# Nanobody substitutions against the PAZ domain of rice argonaute 4B

How does a binder grip a surface where charged and oily groups lie side by side? The target, the PAZ domain of protein argonaute 4B from Oryza sativa subsp. japonica, presents a site of strands, helices and loops that mixes lysines and arginines with aromatic and aliphatic side chains. Covering nonpolar surface is generally favorable, but any polar group buried along with it needs a partner to replace the water it loses.

Target sequence: PVIDFLLANQKVDHPDRIDWQKAKRALKNLRIRTTPVNSEFKIIGLSDRNCNEQMFSLRQRNGNNGDVDEVEVTVYDYFVKNKGIELRYSGNLPCINVGKPKRPTYFPIELCSLIP

The binder is a nanobody (VHH) of 124 residues, with three variable loops, CDR1 to CDR3, on a framework.

Starting sequence: QVQLVESGGGLVQAGGSLRLSCAASGRTFSGWDMGWFRRAPGKEREFVATINASGGSTFYTDSVKGRFTISRDHAKNTVSLQMNSLRPEDTAVYYCAADQFSENSPGGPIEIYWGQGTRVTVSA

Computed backbone of the complex, before any changes:
């Protein structure tokens, strides 16, 4: 798990004590596998806000292409409500960006594990 | 015109089985995750199961593990949910969904297509 790597790397025992500027540098370009779907990505950075606050635009097409609804949702709400995943601690932490700087794709950090 | 059409819902007694099917048309969803969600009366829509783009990974909400099985057929552009050992708390409208978020292209648009839903009622 990425969080265990950061705790060990910075020699701290709780995520609240992580220096996120150092974490960003340590994580950049490392590869991760996500749960539960086991997709693999390269880390390009961290979000500016914690997952509870980091927004992105979600396009929903309800019914058979009838209604188009664009909503802004937090990363936290997307994963909890649309992916059905409980997040125990990462809501108050930055998200992992695996997309692009100006077109990010965010994952809560607790769903990410490093690939050697 | 893009469509996700669910079928296979109905009334069943507790302990019974149903198989839901979702036919996708108007585009392929081969690079998309597919899944099932449900909405019980008075509740928000909740996640039930997902299968990734390749079909190699599945995930289930805890309450359905061991009872429900999701599968997909890329040639037929369909996704199915086999529901065994049904309980009254499984009563809901079940929705098929196609989700672009994780597999299609990092940095791409984030889209979800939803079907119209099929009603499943499990009597005690």
């Amino acid at each position: 798990p990425v969080i265990d790597f950061l705790l060990a790397n910075q020699k701290v025992d709780h995520p609240d004590r992580i220096d996120w500027q150092k974490a960003k540098r340590a994580l950049k370009n490392l590869r991760i596998r996500t749960t539960p779907v086991n997709s693999e990505f390269k880390i390009i950075g961290l979000s500016d806000r914690n997952c509870n606050e980091q927004m992105f635009s979600l396009r929903q097409r309800n019914g058979n292409n009838g209604d188009v609804d664009e909503v802004e949702v937090t990363v936290y709400d997307y994963f909890v409500k649309n992916k059905g995943i409980e997040l125990r601690y990462s809501g108050n932490l930055p998200c992992i960006n695996v997309g692009k700087p100006k077109r990010p794709t965010y994952f809560p950090i607790e769903l990410c594990s490093l690939i050697p | 015109q893009v469509q996700l059409v669910e079928s296979g819902g109905g009334l069943v007694q507790a302990g019974g089985s149903l198989r839901l099917s979702c036919a996708a048309s108007g585009r392929t969803f081969s690079g998309w995750d597919m899944g099932w969600f449900r909405r019980a009366p008075g509740k928000e829509r909740e996640f039930v199961a997902t299968i990734n783009a390749s079909g190699g990974s599945t995930f289930y909400t805890d309450s359905v593990k061991g009872r429900f099985t999701i599968s997909r057929d890329h040639a037929k552009n369909t996704v199915s949910l086999q529901m065994n050992s049904l309980r009254p708390e499984d009563t809901a409208v079940y929705y098929c969904a196609a989700d672009q978020f994780s597999e299609n292209s990092p940095g791409g648009p984030i889209e979800i297509y939803w079907g119209q839903g099929t009603r499943v009622t499990v009597s005690a």

All structures and outcomes here are computed predictions, untested by experiment. Numbering is sequential along each chain and follows no antibody scheme.

In the starting model, binder residues 110, 112 and 114 make backbone hydrogen bonds along target Arg59, Arg61 and Gly63. Binder Asp33 and Asp99 form salt bridges with target Lys83, and binder Phe101 lies among the target's aromatic residues. Each trial is made on, and compared with, the parent sequence, meaning the best design so far.

## Trial 1: p.Asp33Ile

Is p.Asp33Ile a predicted gain or loss for binding?

Prediction: Seemingly neither, and the parent sequence stays.

In CDR1, binder Asp33 pairs with target Lys83. Isoleucine gives up that salt bridge and rests against target Val37. Among other shifts, binder Glu111 loses its salt bridge to target Arg61, while binder Arg45 gains a hydrogen bond to target Asn62. The new contacts may roughly repay the lost ones.

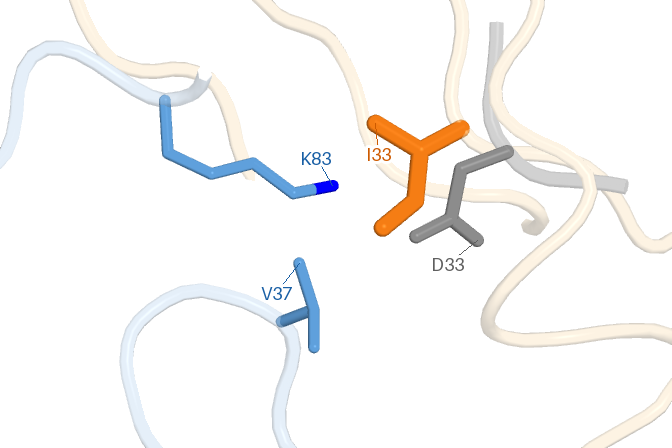
Binder p.Asp33Ile, with the old side chain in gray, the new one in orange, and target Val37 and Lys83 in blue. The close-ups each come from a single predicted structure, whose polar contacts are dashed; only those that persist from model to model count as bonds in the text.

## Trial 2: p.Ile112His

How should p.Ile112His rank against the parent sequence?

Prediction: Below it, so Ile112 stays.

At this CDR3 position, both residues touch target Leu58 and make backbone hydrogen bonds with target Arg59 and Arg61. The polar histidine ring may be a poorer neighbor for leucine than an aliphatic side chain is. Binder Glu111 also loses its salt bridge to target Arg61, although that happens in trial 1 without a net penalty.

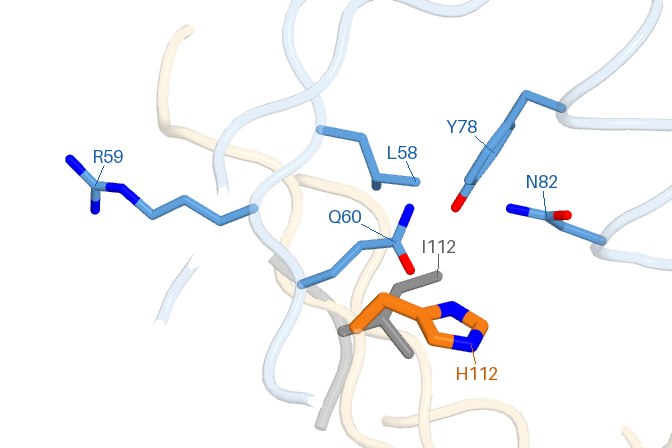
Binder p.Ile112His with target Leu58, Arg59, Gln60, Tyr78 and Asn82.

## Trial 3: p.Glu103Leu

What effect is p.Glu103Leu expected to have on affinity?

Prediction: No discernible effect, and the substitution is not kept.

Binder Glu103, in CDR3, has no consistent partner on the target. Leucine only grazes target Val37, Ser39, Phe41 and Phe107. A hydrophobic side chain helps mainly when it is buried, and such glancing contact probably buries too little.

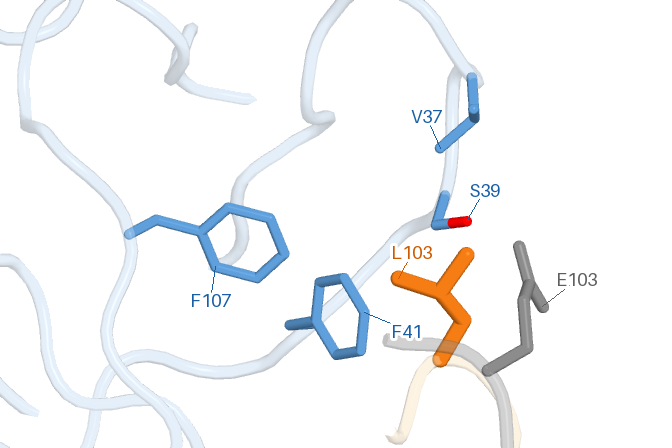
Binder p.Glu103Leu with target Val37, Ser39, Phe41 and Phe107.

## Trial 4: p.Ile110Phe

Is the p.Ile110Phe variant predicted to bind more tightly or more loosely than the parent sequence?

Prediction: About as well, so Ile110 remains.

Binder Ile110, in CDR3, lies against target Phe56 and Leu58. Phenylalanine keeps the Phe56 contact and exchanges Leu58 for target Thr105, while the backbone hydrogen bond to target Arg59 persists. The ring seems to trade one patch of packing for another of similar worth.

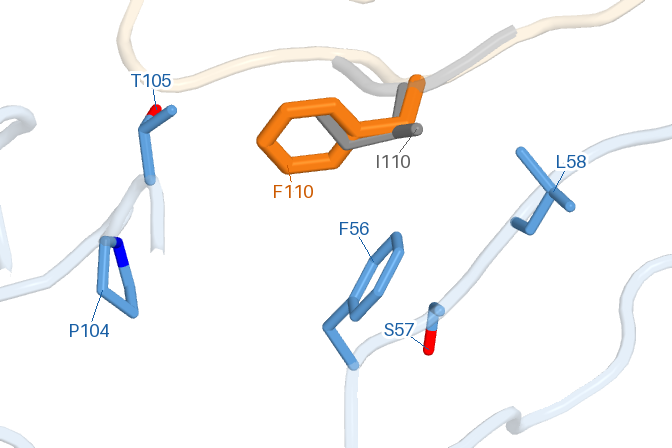
Binder p.Ile110Phe with target Phe56, Ser57, Leu58, Pro104 and Thr105.

## Trial 5: p.Glu103Asn

Does p.Glu103Asn help or hurt modelled binding?

Prediction: It appears to be a wash, and the parent sequence is unchanged.

The shorter, neutral asparagine hydrogen-bonds to target Ser39, where the binder's glutamate has no settled contact. Such a bond may do little more than replace one with water. Acidic, hydrophobic and amide side chains all fare alike at this position.

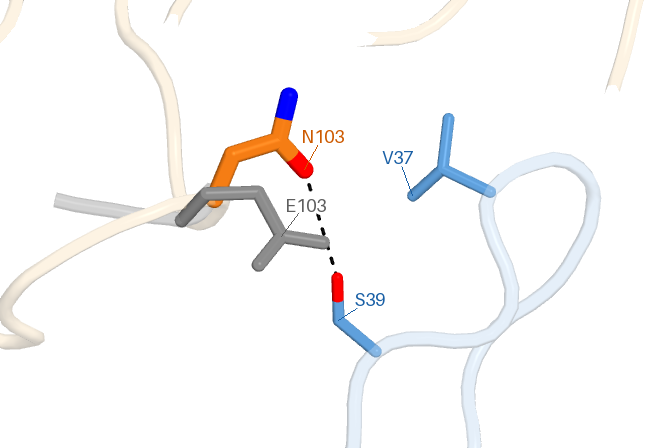
Binder p.Glu103Asn with target Val37 and Ser39.

## Trial 6: p.Ile110Val

Where does p.Ile110Val stand relative to the parent sequence?

Prediction: Level with it, so the substitution is not carried forward.

Although one carbon smaller, valine still meets target Phe56 and Leu58, adds target Tyr78, and keeps the backbone bond to target Arg59. Together with trial 4, this suggests that binder position 110 accepts hydrophobic side chains of several sizes while its backbone stays paired.

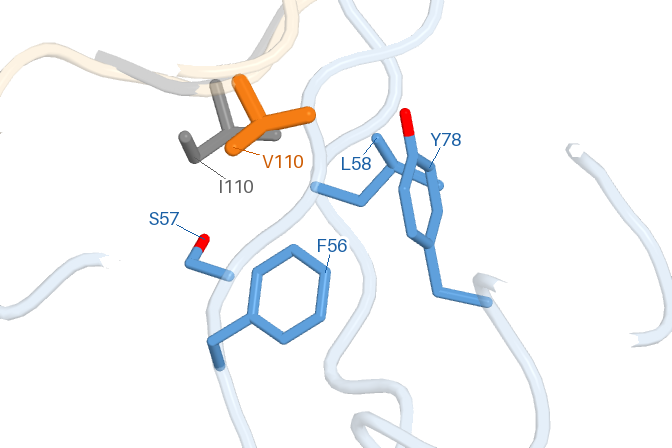
Binder p.Ile110Val with target Phe56, Ser57, Leu58 and Tyr78.

## Trial 7: p.Asp99Leu + p.Gly107Tyr

How does p.Asp99Leu + p.Gly107Tyr affect computed affinity?

Prediction: Affinity decreases, and neither substitution is kept.

Both positions lie in CDR3. Binder Asp99 hydrogen-bonds to target Tyr78 and forms a salt bridge with target Lys83. Leucine can do neither and leans on target Asn82. Binder Gly107 makes a backbone hydrogen bond to target Thr105, which tyrosine exchanges for packing against target Lys100 and Arg103. The lost polar bonds plausibly outweigh the added packing, but the cost cannot be assigned to either substitution alone.

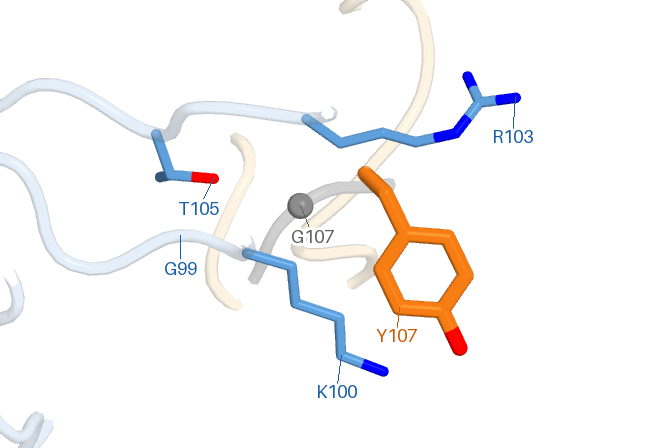
Binder p.Gly107Tyr with target Gly99, Lys100, Arg103 and Thr105.

## Trial 8: p.Asp99Arg

Should p.Asp99Arg be expected to tighten or loosen binding?

Prediction: It loosens binding greatly, and Asp99 stays.

With arginine, the binder has no reliably predicted placement, so its contacts cannot be interpreted. A long, positive side chain replaces a short, negative one that partners target Tyr78 and Lys83. Repulsion from the lysine and crowding are both reasonable guesses at the cause.

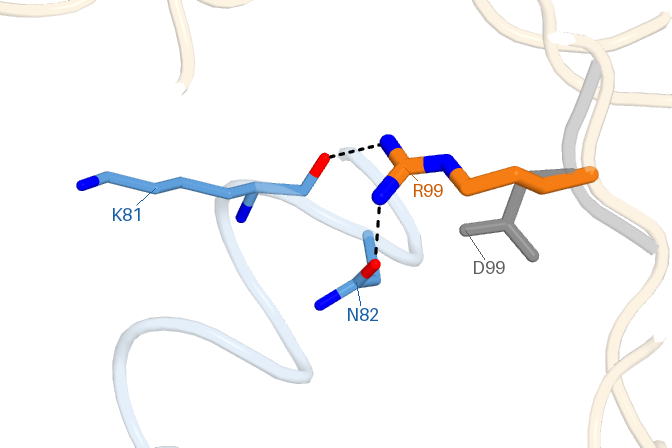
Binder p.Asp99Arg with target Lys81 and Asn82, the old binder superimposed on the new pose.

## Trial 9: p.Pro106Trp

Is p.Pro106Trp a gain or a loss for predicted binding?

Prediction: Seemingly a slight loss, so Pro106 is retained.

Binder Pro106, in CDR3, sits against target Phe41. Tryptophan lies against target Thr105 and Phe107 instead, and its backbone hydrogen-bonds to target Arg103. Binder Glu103 takes up contact with target Phe41. Proline restricts the backbone, so its support for the loop's shape may be worth a little more than the new contacts.

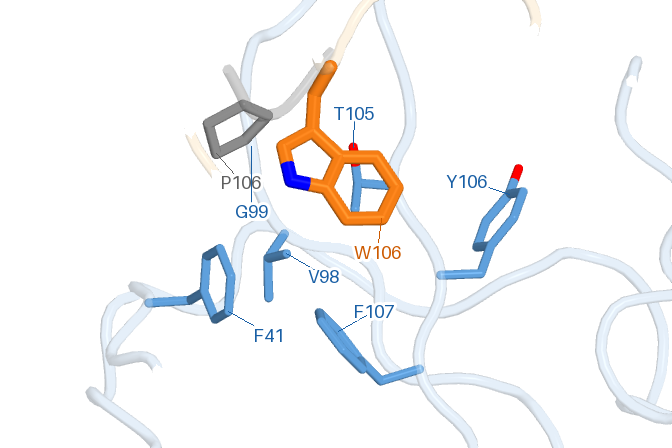
Binder p.Pro106Trp with target Phe41, Val98, Gly99, Thr105, Tyr106 and Phe107.

## Trial 10: p.Asn52Ile

How does p.Asn52Ile rank against the parent sequence?

Prediction: Far above it, and this variant becomes the parent sequence.

In CDR2, binder Asn52 only brushes target Val37. Isoleucine settles against target Pro36, and binder Phe101 gains contacts with target Val37 and Lys83. The target's Pro36 and Val37 side chains offer an amide no hydrogen bonds, so a nonpolar residue probably covers this loop at a lower cost in lost water contacts.

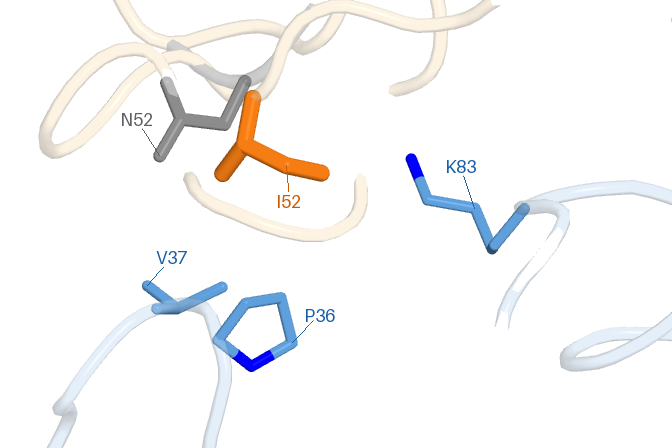
Binder p.Asn52Ile with target Pro36, Val37 and Lys83, the old binder superimposed on the new pose.

## Trial 11: p.Ile52Trp

What does p.Ile52Trp do to modelled affinity?

Prediction: Affinity falls, so Ile52 stays.

Tryptophan keeps the contact with target Pro36 and extends to target Val37, Lys83 and Ile85. Meanwhile, binder Asp99 and Phe101 lose their packing against target Lys83, and Phe101 also leaves target Val37. The large ring may displace its neighbors, which would explain why a residue that touches more of the target yields a poorer design.

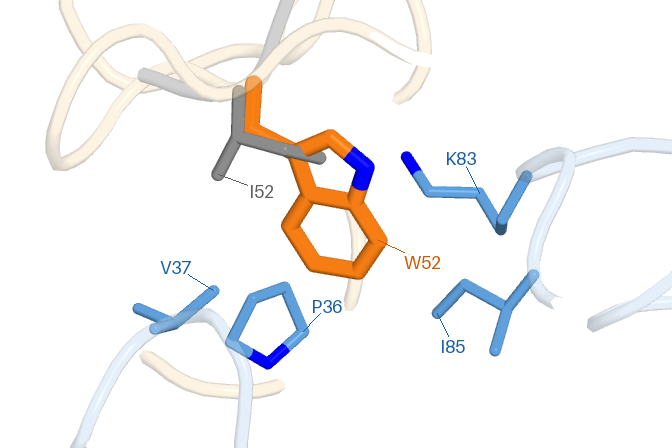
Binder p.Ile52Trp with target Pro36, Val37, Lys83 and Ile85.

## Trial 12: p.Phe101Gly + p.Pro109Val

Is the p.Phe101Gly + p.Pro109Val variant expected to bind more tightly or more loosely than the parent sequence?

Prediction: Slightly more tightly, and both substitutions join Ile52 in the parent sequence.

In CDR3, binder Phe101 contacts target Val37, Tyr78, Phe79, Lys83 and Phe107, whereas glycine scarcely reaches Tyr78 and Lys83. Binder Val109 rests on target Arg59, as the proline does. Elsewhere, binder Asp99 gains packing against target Tyr78, binder Ser102 moves from target Val37 to Phe107, and the backbone of binder Leu4 hydrogen-bonds to target Asn64.

The contacts do not readily explain a gain. Adding a glycine and removing a proline may let the loop settle more comfortably, but neither substitution is tested alone.

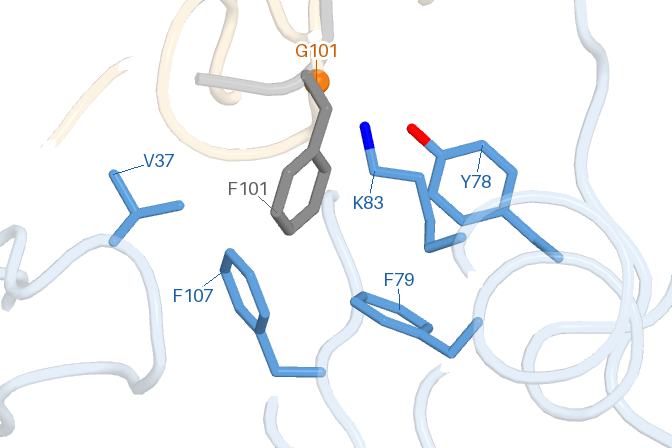
Binder p.Phe101Gly with target Val37, Tyr78, Phe79, Lys83 and Phe107.

## Trial 13: p.Asp33Trp

Does p.Asp33Trp count as a gain or a loss for computed binding?

Prediction: Seemingly a slight gain, and Trp33 enters the parent sequence.

Binder Asp33 both touches target Lys83 and pairs with its charge. Tryptophan gives up the salt bridge but spans target Pro36, Val37, Lys83 and Ile85. Binder Thr50 gains packing against that lysine and a hydrogen bond to its backbone, while binder Glu103 loses contact with target Thr34 and Phe41.

Broad nonpolar coverage may just outweigh the charge pair, where the smaller isoleucine of trial 1 only breaks even. That comparison is loose, because the parent sequences differ.

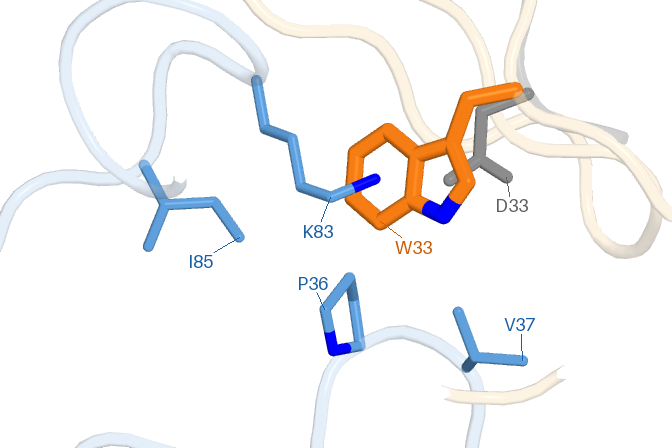
Binder p.Asp33Trp with target Pro36, Val37, Lys83 and Ile85.

## Trial 14: p.Ser102Val

Where should p.Ser102Val be placed relative to the parent sequence?

Prediction: Level with it, so Ser102 remains.

Binder Ser102, in CDR3, touches target Phe107, and valine reaches target Thr105 as well. However, binder Asp99 loses its salt bridge to target Lys83, and binder Ile110 loses contact with target Phe56 and Tyr78. A local gain may be cancelled by losses elsewhere along the loop.

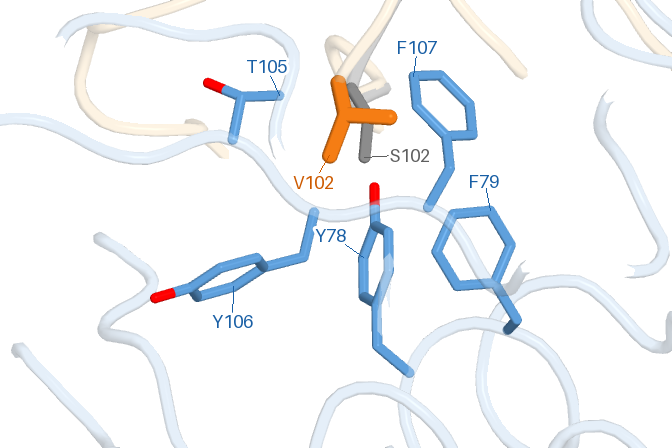
Binder p.Ser102Val with target Tyr78, Phe79, Thr105, Tyr106 and Phe107.

## Trial 15: p.Ile112Tyr + p.Tyr113Gln

What is the expected effect of p.Ile112Tyr + p.Tyr113Gln on affinity?

Prediction: Affinity decreases, and the parent sequence stands.

At the end of CDR3, binder Tyr112 keeps the backbone bonds to target Arg59 and Arg61 and adds packing against target Leu58 and Gln60. Binder Gln113 lies against target Arg61, like the tyrosine it replaces, and adds hydrogen bonds to that arginine and to the backbone of target Gly63.

Other loop contacts shift: binder Ser102 leaves target Phe107 and binder Glu103 leaves target Val37 and Ser39, while binder Ser105 and Pro106 find new partners. This rearrangement may be costly, but the contacts give no clear cause, and the two substitutions cannot be separated.

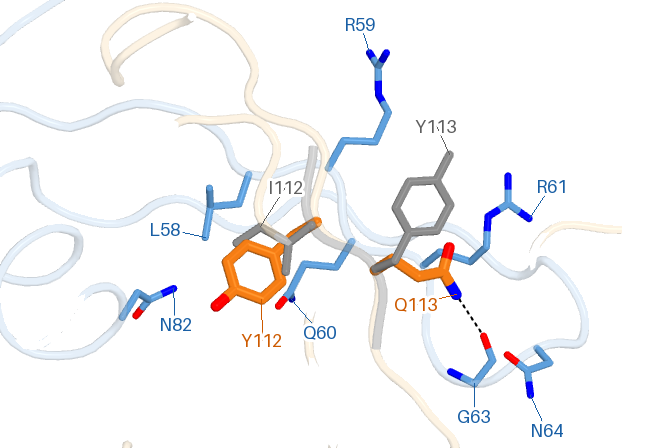
Binder p.Ile112Tyr + p.Tyr113Gln with target Leu58, Arg59, Gln60, Arg61 and Gly63.

## The final design: p.Asp33Trp + p.Asn52Ile + p.Phe101Gly + p.Pro109Val

The best design overall is the variant from trial 13. It ranks far above the starting sequence, and its interface is predicted with confidence.

Final sequence: QVQLVESGGGLVQAGGSLRLSCAASGRTFSGWWMGWFRRAPGKEREFVATIIASGGSTFYTDSVKGRFTISRDHAKNTVSLQMNSLRPEDTAVYYCAADQGSENSPGGVIEIYWGQGTRVTVSA

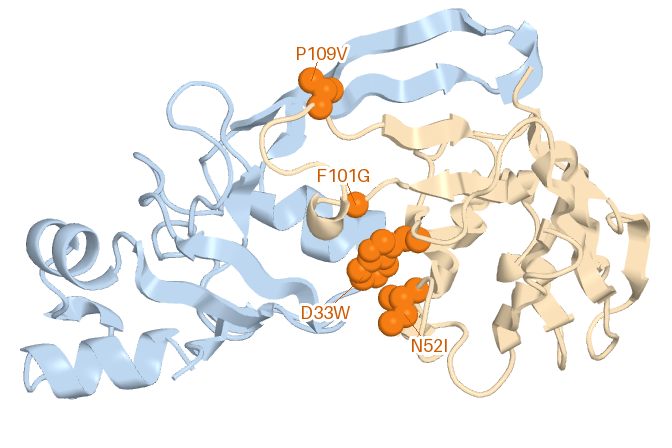
The whole final complex, with the target in pale blue, the binder in pale orange, and side chains that differ from the start as orange spheres.

## What this target wants from a binder

The predictions favor nonpolar cover for the target patch around Pro36, Val37 and Ile85. Isoleucine at binder position 52 gives the largest improvement, and tryptophan at 33 adds a little. Binder Phe37, Phe47, Thr50 and Phe59 also meet the target around Asn82 to Ile85, though none is varied.

Beside target Tyr78 and Lys83, the predictions favor aspartate at binder position 99. Along target Arg59 to Gly63, the modelled interface rests on backbone bonds from binder residues 110, 112 and 114, with binder Glu111 pairing with the two arginines. Binder position 110 accepts isoleucine, valine or phenylalanine, while isoleucine fares best of those tried at 112. Proline is slightly preferred to tryptophan at 106, Gly101 and Val109 are slightly favored as a pair, and the substitutions tried at 102 and 103 make little difference.

The predictions argue most strongly against arginine at binder position 99. They also disfavor histidine at 112, tryptophan in place of isoleucine at 52, and the pairs p.Asp99Leu + p.Gly107Tyr and p.Ile112Tyr + p.Tyr113Gln. Several of these add contacts, so a side chain is best judged by how it suits both the target surface and its neighbors in the binder.